# Designing a nanobody against Pcc1

The target is the transcription factor Pcc1 from Galdieria: MESESSTWPCYEEHWVPFASPDLALVALKSIQADPELRPNQVKRILSVQDNSLHVQLYAKDERALRMALQSLQQMIYVVQTAITWFSTDYWKTAA

The starting nanobody, numbered sequentially along the chain: QVQLVESGGGLVQAGGSLRLSCAASERIPSFTPMGWFRQAPGKEREFVAAIFWGSGSTDYADSVKGRFTISRDNNKNTISLQMNSLKPEDTAVYYCAALEFSLSGGRVVPKTHWGQGTQVTVSS

Co-folded model of the target and the binder:
Amino acid sequence: MESESSTWPCYEEHWVPFASPDLALVALKSIQADPELRPNQVKRILSVQDNSLHVQLYAKDERALRMALQSLQQMIYVVQTAITWFSTDYWKTAA
Amino acid sequence: QVQLVESGGGLVQAGGSLRLSCAASERIPSFTPMGWFRQAPGKEREFVAAIFWGSGSTDYADSVKGRFTISRDNNKNTISLQMNSLKPEDTAVYYCAALEFSLSGGRVVPKTHWGQGTQVTVSS
Repeated sequence: MESESSTWPCYEEHWVPFASPDLALVALKSIQADPELRPNQVKRILSVQDNSLHVQLYAKDERALRMALQSLQQMIYVVQTAITWFSTDYWKTAA
Repeated sequence: QVQLVESGGGLVQAGGSLRLSCAASERIPSFTPMGWFRQAPGKEREFVAAIFWGSGSTDYADSVKGRFTISRDNNKNTISLQMNSLKPEDTAVYYCAALEFSLSGGRVVPKTHWGQGTQVTVSS
């Protein structure tokens, strides 16, 4: 753990708001089920705090951090869109 | 693109049970909502049950809560609908659906994929 922290000098954290803690948890579980990370370059820690998905990213350098952040932002955007469509009549009328 | 094939429909007496299955032709992304809709003759299609593939979180129409259970099998790339305590009003064609998302120019584009349907008939 401590050895990994010294290997991962670049760090960012973000809070992504959702309408409820239950929806933040859906996002967390959905993102965690996709295991494709670069485990030798990036460490990703996700949790739910109140209505928000808390994201902590550690990376070996700034390029790895930026790439990991971009990938995660895309996953979060897709999950937010899926939640919106799942909870609205759009899905029921898309046929 | 993904193709969905339903199975398990049939004729059953009121109070009985059926299990529907829906097989997807390719691996389902973890954030894909999948579920079941149904349409009775002369009625509009209605939502029955759904599951987020990755989280396993579920949602049900009020009319089926406590009687129907949606589930997934990652290894078989399938979802199922266990239908218990069936009533004549559950008679309908049941459709499997998946809400696929793709990125196009940095935008998420949703598309619903539908199966061909499987008939469920509940006799009194």

Every structure and binding effect described here is a model's prediction, not an experimental result.

## The CDR2 and CDR1 loops

What does S57→G do in the binder's CDR2, where the serine only grazes target V26?

Prediction: affinity is essentially unchanged, and the starting design remains the running best. The glycine has no lasting contact, and binder S30 loses its hydrogen bond to the backbone of target S30. Neither loss seems to matter much here.

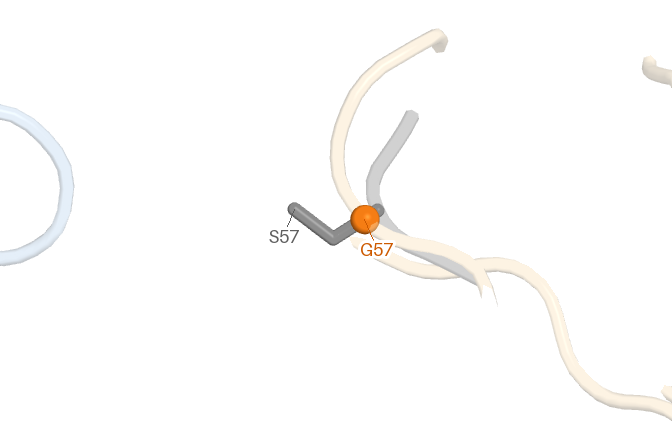
S57→G with the old binder laid onto the new pose, old side chain gray and new orange; target residues would be blue, but none is near enough to draw. The close-ups each come from a single predicted structure, whose polar contacts are dashed; some don't hold up in repeat predictions, and the text doesn't count them.

How about A50→V, which enlarges a CDR2 side chain resting against target F86 and W91?

Prediction: affinity holds about level, so the alanine stays. The pose shifts, and the valine keeps only F86. Binder P33 and L99 also lose W91, while binder F37 and A97 reach target W85 and binder F47 reaches F86. The gains and losses may simply cancel.

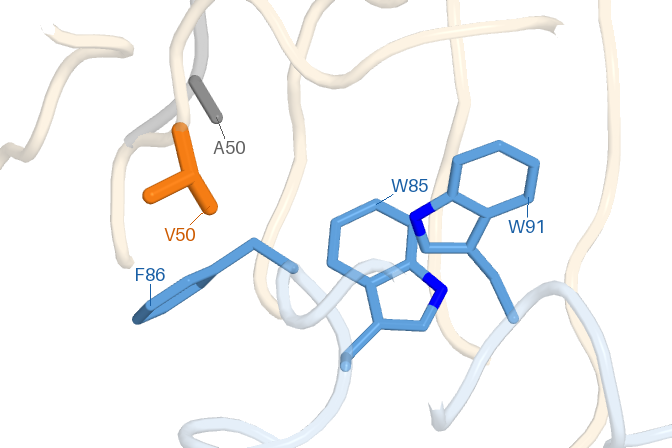
A50→V with target W85, F86 and W91.

In CDR1, binder P33 also lies against target F86 and W91. What happens with P33→W?

Prediction: affinity rises, and this variant becomes the running best. The tryptophan keeps both aromatic partners and adds a hydrogen bond to the backbone of target A82. Binder F31 gains target I31 and M75, and binder F52 trades target I83 for V79. The new bond and the extra hydrophobic contact plausibly help, as may relief from proline's backbone constraints.

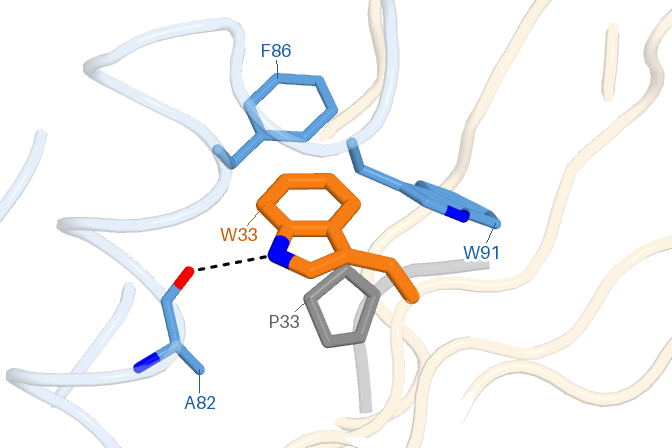
P33→W with target A82, F86 and W91.

## CDR3 and position 52 of CDR2

Binder P110 sits against target W85, and binder T112 just brushes target W91. What comes of pairing P110→G with T112→F in CDR3?

Prediction: there is no clear change in affinity, and neither substitution is kept. The glycine gives up W85, while the phenylalanine settles against target W91 and A94. Binder L99 picks up W85, and binder F47 gains W91 as binder A97 loses it. Contact seems to be redistributed without net benefit.

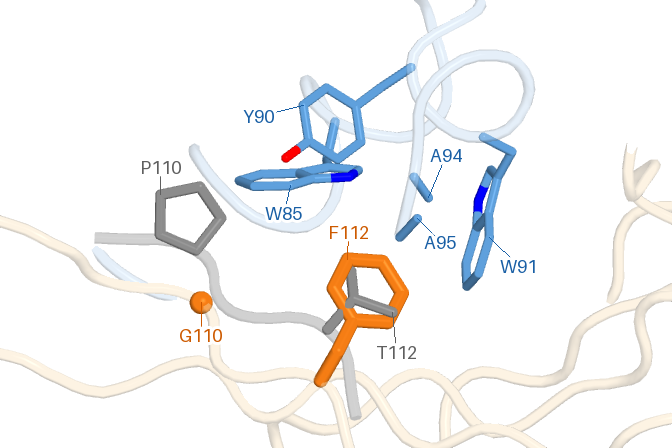
P110→G and T112→F with target W85, Y90, W91, A94 and A95.

What if F52→V shrinks the CDR2 side chain that spans target V26, V79 and A82?

Prediction: affinity falls sharply, so the phenylalanine stays. The model can no longer place the binder reliably. Valine is hydrophobic too, which suggests that this site needs the reach or flat face of the ring to bridge the target's helices.

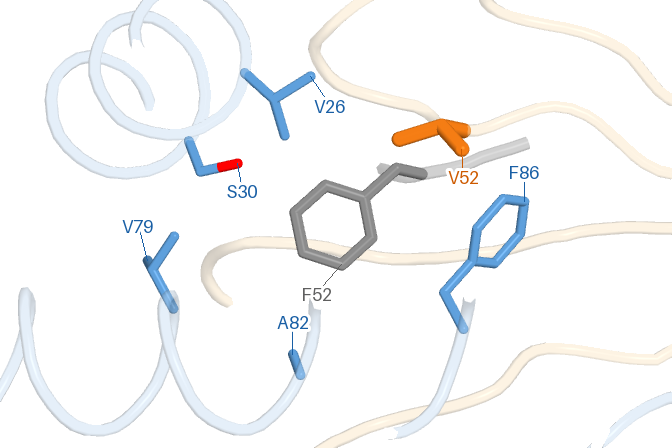
F52→V with target V26, S30, V79, A82 and F86.

What about F52→N at the same site, together with V108→A in CDR3, where the valine meets target Y77, V78 and T81?

Prediction: affinity drops steeply, and the running best stands. Again no trustworthy pose emerges. Losing the ring could be explanation enough, given the valine result, so the effect of trimming binder V108 is unknown.

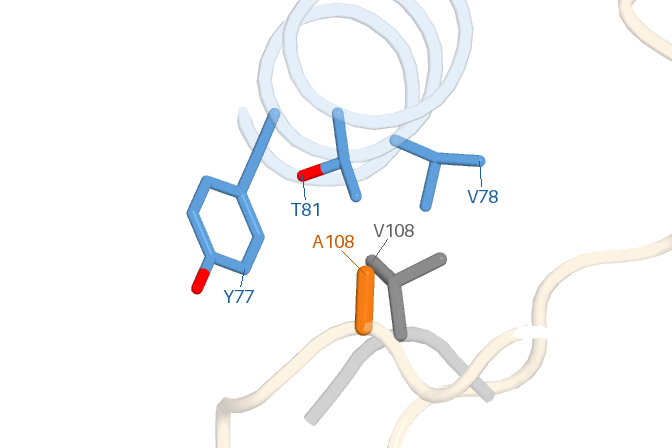
V108→A with target Y77, V78 and T81.

## CDR1 and its neighbours

Neither binder P29 in CDR1 nor binder S104 in CDR3 touches the target consistently. What do P29→S and S104→R do together?

Prediction: affinity rises, and both substitutions join the running best. The new residues make no consistent contact either, so the contacts do not explain the gain, and it cannot be assigned to one or the other.

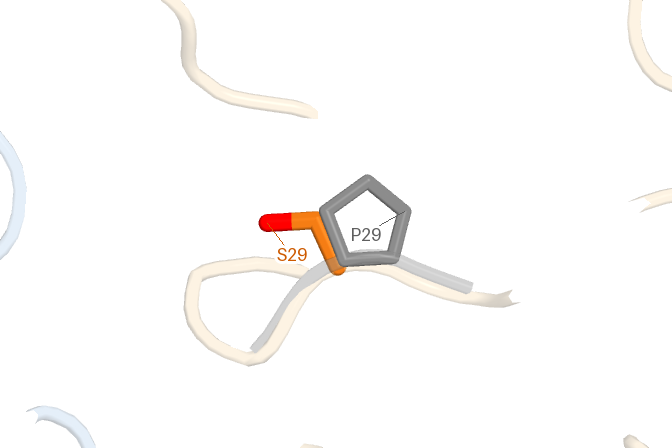
P29→S, with no target residue near enough to draw.

Binder R27 in CDR1 skims target A33 and P35, while binder G54 in CDR2 skims target K29, S30 and A33. How does R27→H with G54→S fare?

Prediction: there is a large fall in affinity, and the pair is dropped. The histidine makes no lasting contact. The new serine touches and hydrogen-bonds to target S30, but binder S30 loses both its bond and its packing there, and binder F31 loses target I31. The serine may crowd out CDR1, though the loss of the arginine could also contribute.

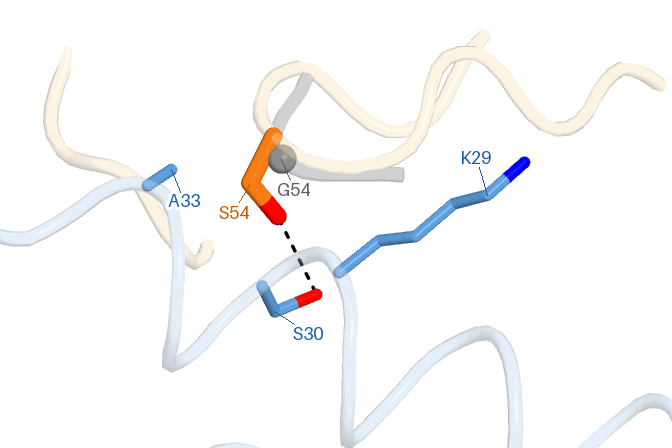
G54→S with target K29, S30 and A33.

What follows from W33→Y and A50→G? Binder W33 bonds to the backbone of target A82 and lies against target F86 and W91, and binder A50 touches F86.

Prediction: affinity falls a long way, and neither is carried forward. The tyrosine only grazes A82, the glycine has no regular partner, and binder D59 loses F86 too. Weaker coverage of F86 and W91 is the likely cause, with each substitution's share unknown.

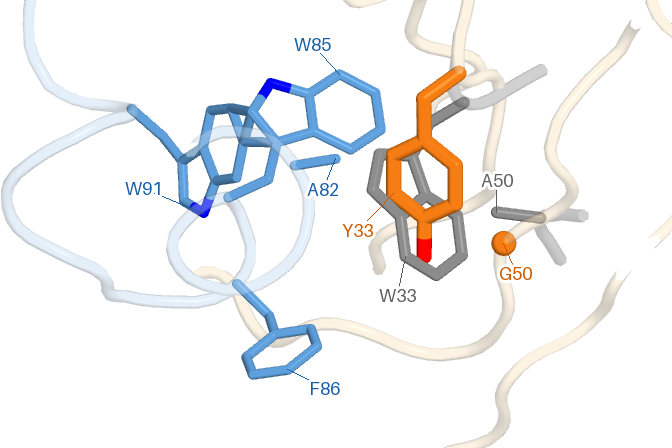
W33→Y and A50→G with target A82, W85, F86 and W91.

What about W33→T at that same site, combined with S30→D, where the binder's serine touches target S30 and bonds to its backbone?

Prediction: affinity goes up, making this the running best. The threonine keeps target F86 and W91 without the bond to A82, so that bond is evidently dispensable. The aspartate rests against target K29, where opposite charges may help, although no salt bridge is seen. Binder F31 trades target I31 and M75 for A82, and binder F52 trades target V79 for L23 and I83. A compact residue at 33 may let these rings settle differently, but the credit belongs to the pair.

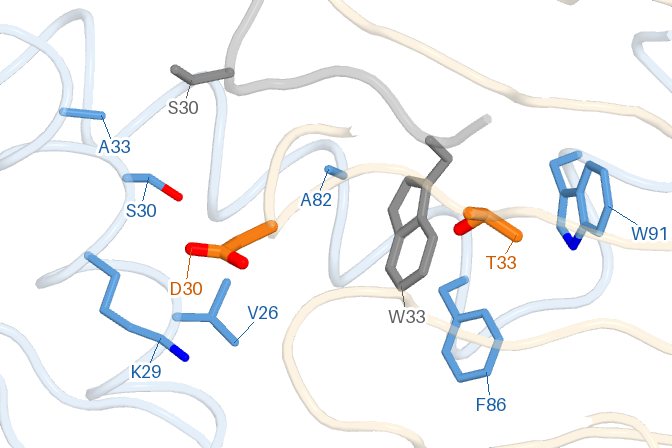
S30→D and W33→T with target V26, K29, S30, A33, A82, F86 and W91.

Binder F31 now contacts target S30, V78 and A82, and binder L103 in CDR3 contacts target Q74 and V78. What is the effect of F31→Y with L103→I?

Prediction: affinity rises, and both are carried forward. The tyrosine keeps the ring's partners and adds target V79, while the isoleucine retains Q74 and V78. Binder T112 also gains a hydrogen bond to the backbone of target A94. These conservative substitutions probably refine the fit, though their effects cannot be separated.

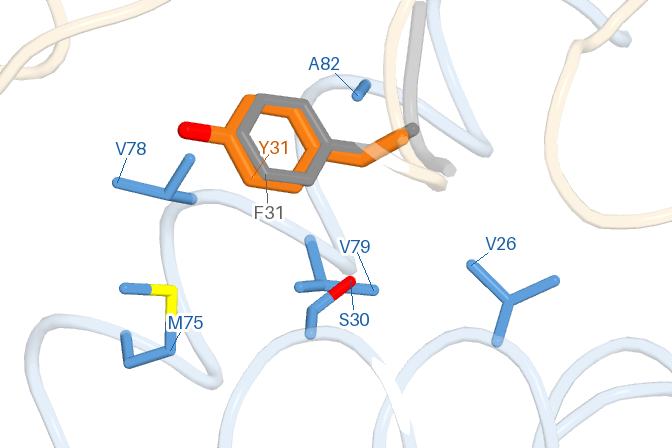
F31→Y with target V26, S30, M75, V78, V79 and A82.

Binder T33 sits against target F86 and W91. What happens when T33→P restores the starting residue?

Prediction: affinity plunges, so the threonine stays. The model finds no dependable pose, even though proline touched these same residues in the starting design. Its rigid backbone and missing amide hydrogen may suit the remodelled CDR1 poorly. What a position tolerates appears to depend on its neighbours.

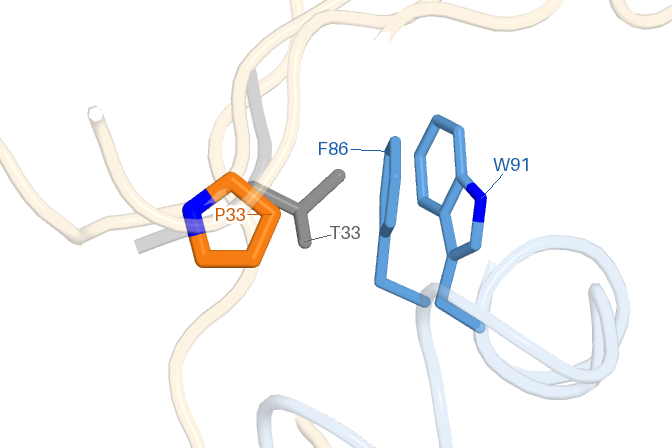
T33→P with target F86 and W91, the variant laid onto the earlier design's pose.

## Around the turn of CDR2

What does G54→N do on its own, at a binder position that now makes only glancing contact with target V26?

Prediction: a steep fall in affinity leaves the running best as it is. The complex can no longer be modelled with confidence. Glycine may be needed to shape the turn or to let it approach the target closely, which would also fit the earlier variant carrying serine here.

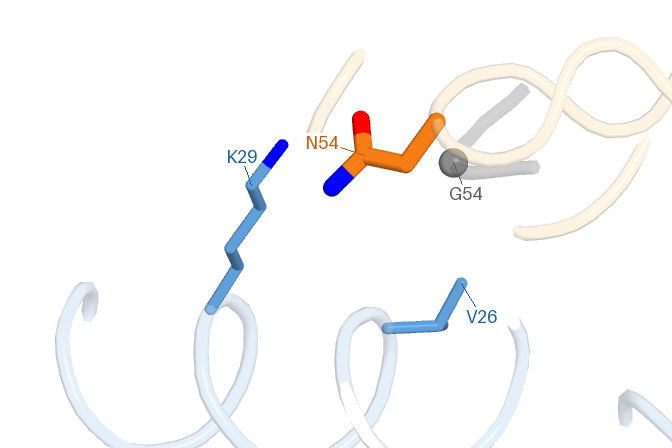
G54→N with target V26 and K29, the variant laid onto the earlier design's pose.

And G54→K at that position beside target V26, paired with T58→V, where the binder's threonine lightly touches target F86?

Prediction: affinity is far lower, and both are discarded. No reliable pose is found. Every variant that replaces binder G54 has fared badly, so the lysine is the likelier cause, and the valine's effect remains open.

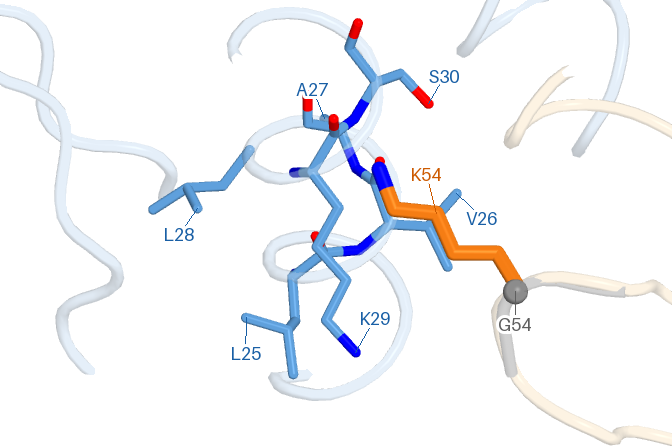
G54→K with target L25, V26, A27, L28, K29 and S30, the variant laid onto the earlier design's pose.

Binder G35 in CDR1 has no regular target partner, and binder S55 in CDR2 brushes target L23 and V26. How do G35→H and S55→K perform?

Prediction: affinity falls, and the running best is retained. The histidine reaches target W91 and the lysine lies against target D22, while binder D30 gains target V26 and binder D59 gains W91. However, binder T33 and F37 lose W91, and binder F52 loses target L23. The new contacts seem to displace better ones.

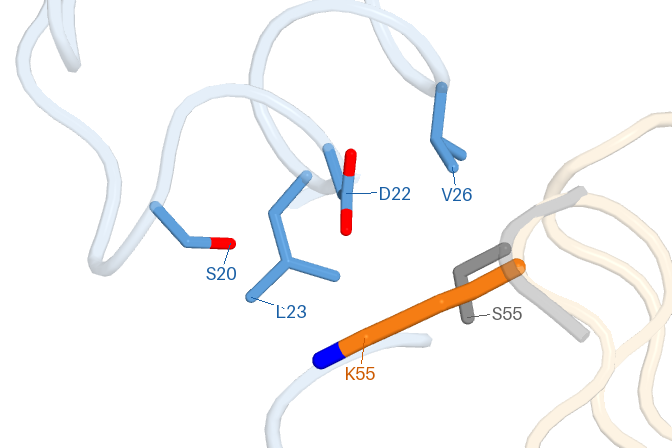
S55→K with target S20, D22, L23 and V26.

## CDR3 along the target helix

Binder F101 covers target T81, A82 and W85, and binder I103 touches target Q74 and V78. What if both turn polar, with F101→H and I103→Q?

Prediction: affinity falls heavily, and the pair is not kept. The binder adopts a different pose, with the histidine against V78 and the glutamine only skimming Q74. Polar groups are costly to bury without partners, which probably makes them a poor match for this largely nonpolar helix face.

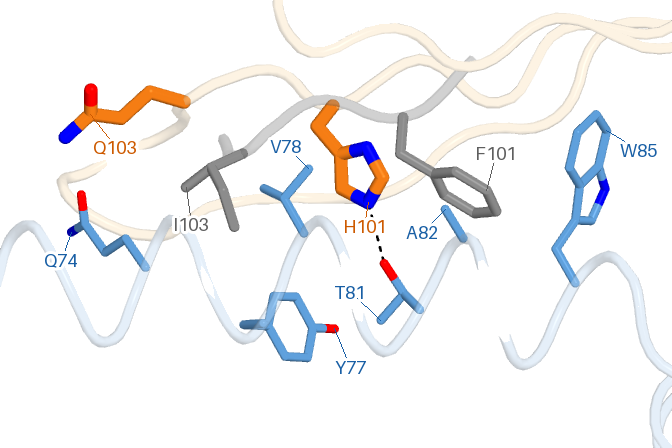
F101→H and I103→Q with target Q74, Y77, V78, T81, A82 and W85.

## What Pcc1 wants from a binder

The best design overall carries P29→S, S30→D, F31→Y, P33→T, L103→I and S104→R. Its modelled interface is confident, and its predicted affinity is far above that of the start.

Its sequence is: QVQLVESGGGLVQAGGSLRLSCAASERISDYTTMGWFRQAPGKEREFVAAIFWGSGSTDYADSVKGRFTISRDNNKNTISLQMNSLKPEDTAVYYCAALEFSIRGGRVVPKTHWGQGTQVTVSS

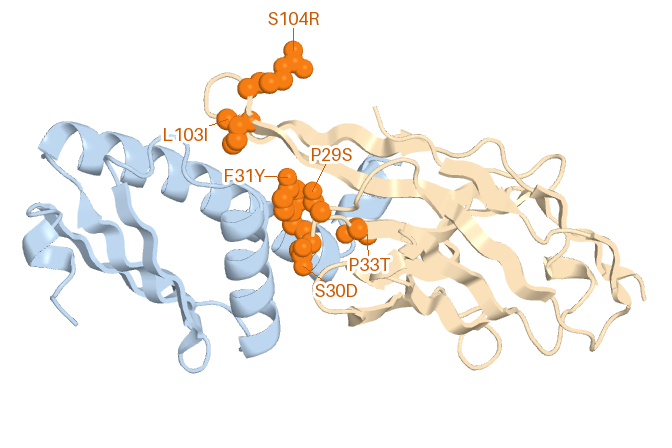
The final complex, with the target pale blue, the binder pale orange and side chains that differ from the start as orange spheres.

The predictions favor broad hydrophobic coverage of the target's helices. Binder position 52 appears to need a large ring, with phenylalanine spanning target L23, V26, A82, I83 and F86. An aromatic at binder 31 covers target S30, V78, V79 and A82. In CDR3, nonpolar F101, I103 and V108 line the target helix from Q74 to W85, with L99 and P110 also meeting W85.

Target F86 and W91 form another key patch. Threonine at binder 33 suits it in the final loop, supported by A50 and the framework residues F37 and F47. Around the edges, binder D30 lies against target K29, binder T112 bonds to the backbone of target A94, and binder D59 forms a salt bridge with target K92 despite sitting near the like-charged target D89. None of these polar contacts is tested alone.

The predictions argue against a smaller residue at binder 52, replacing the glycine at 54, returning proline to 33 in the final loop, or making 101 and 103 polar together. Above all, they favor keeping the target's hydrophobic surface covered over adding contacts that displace existing packing.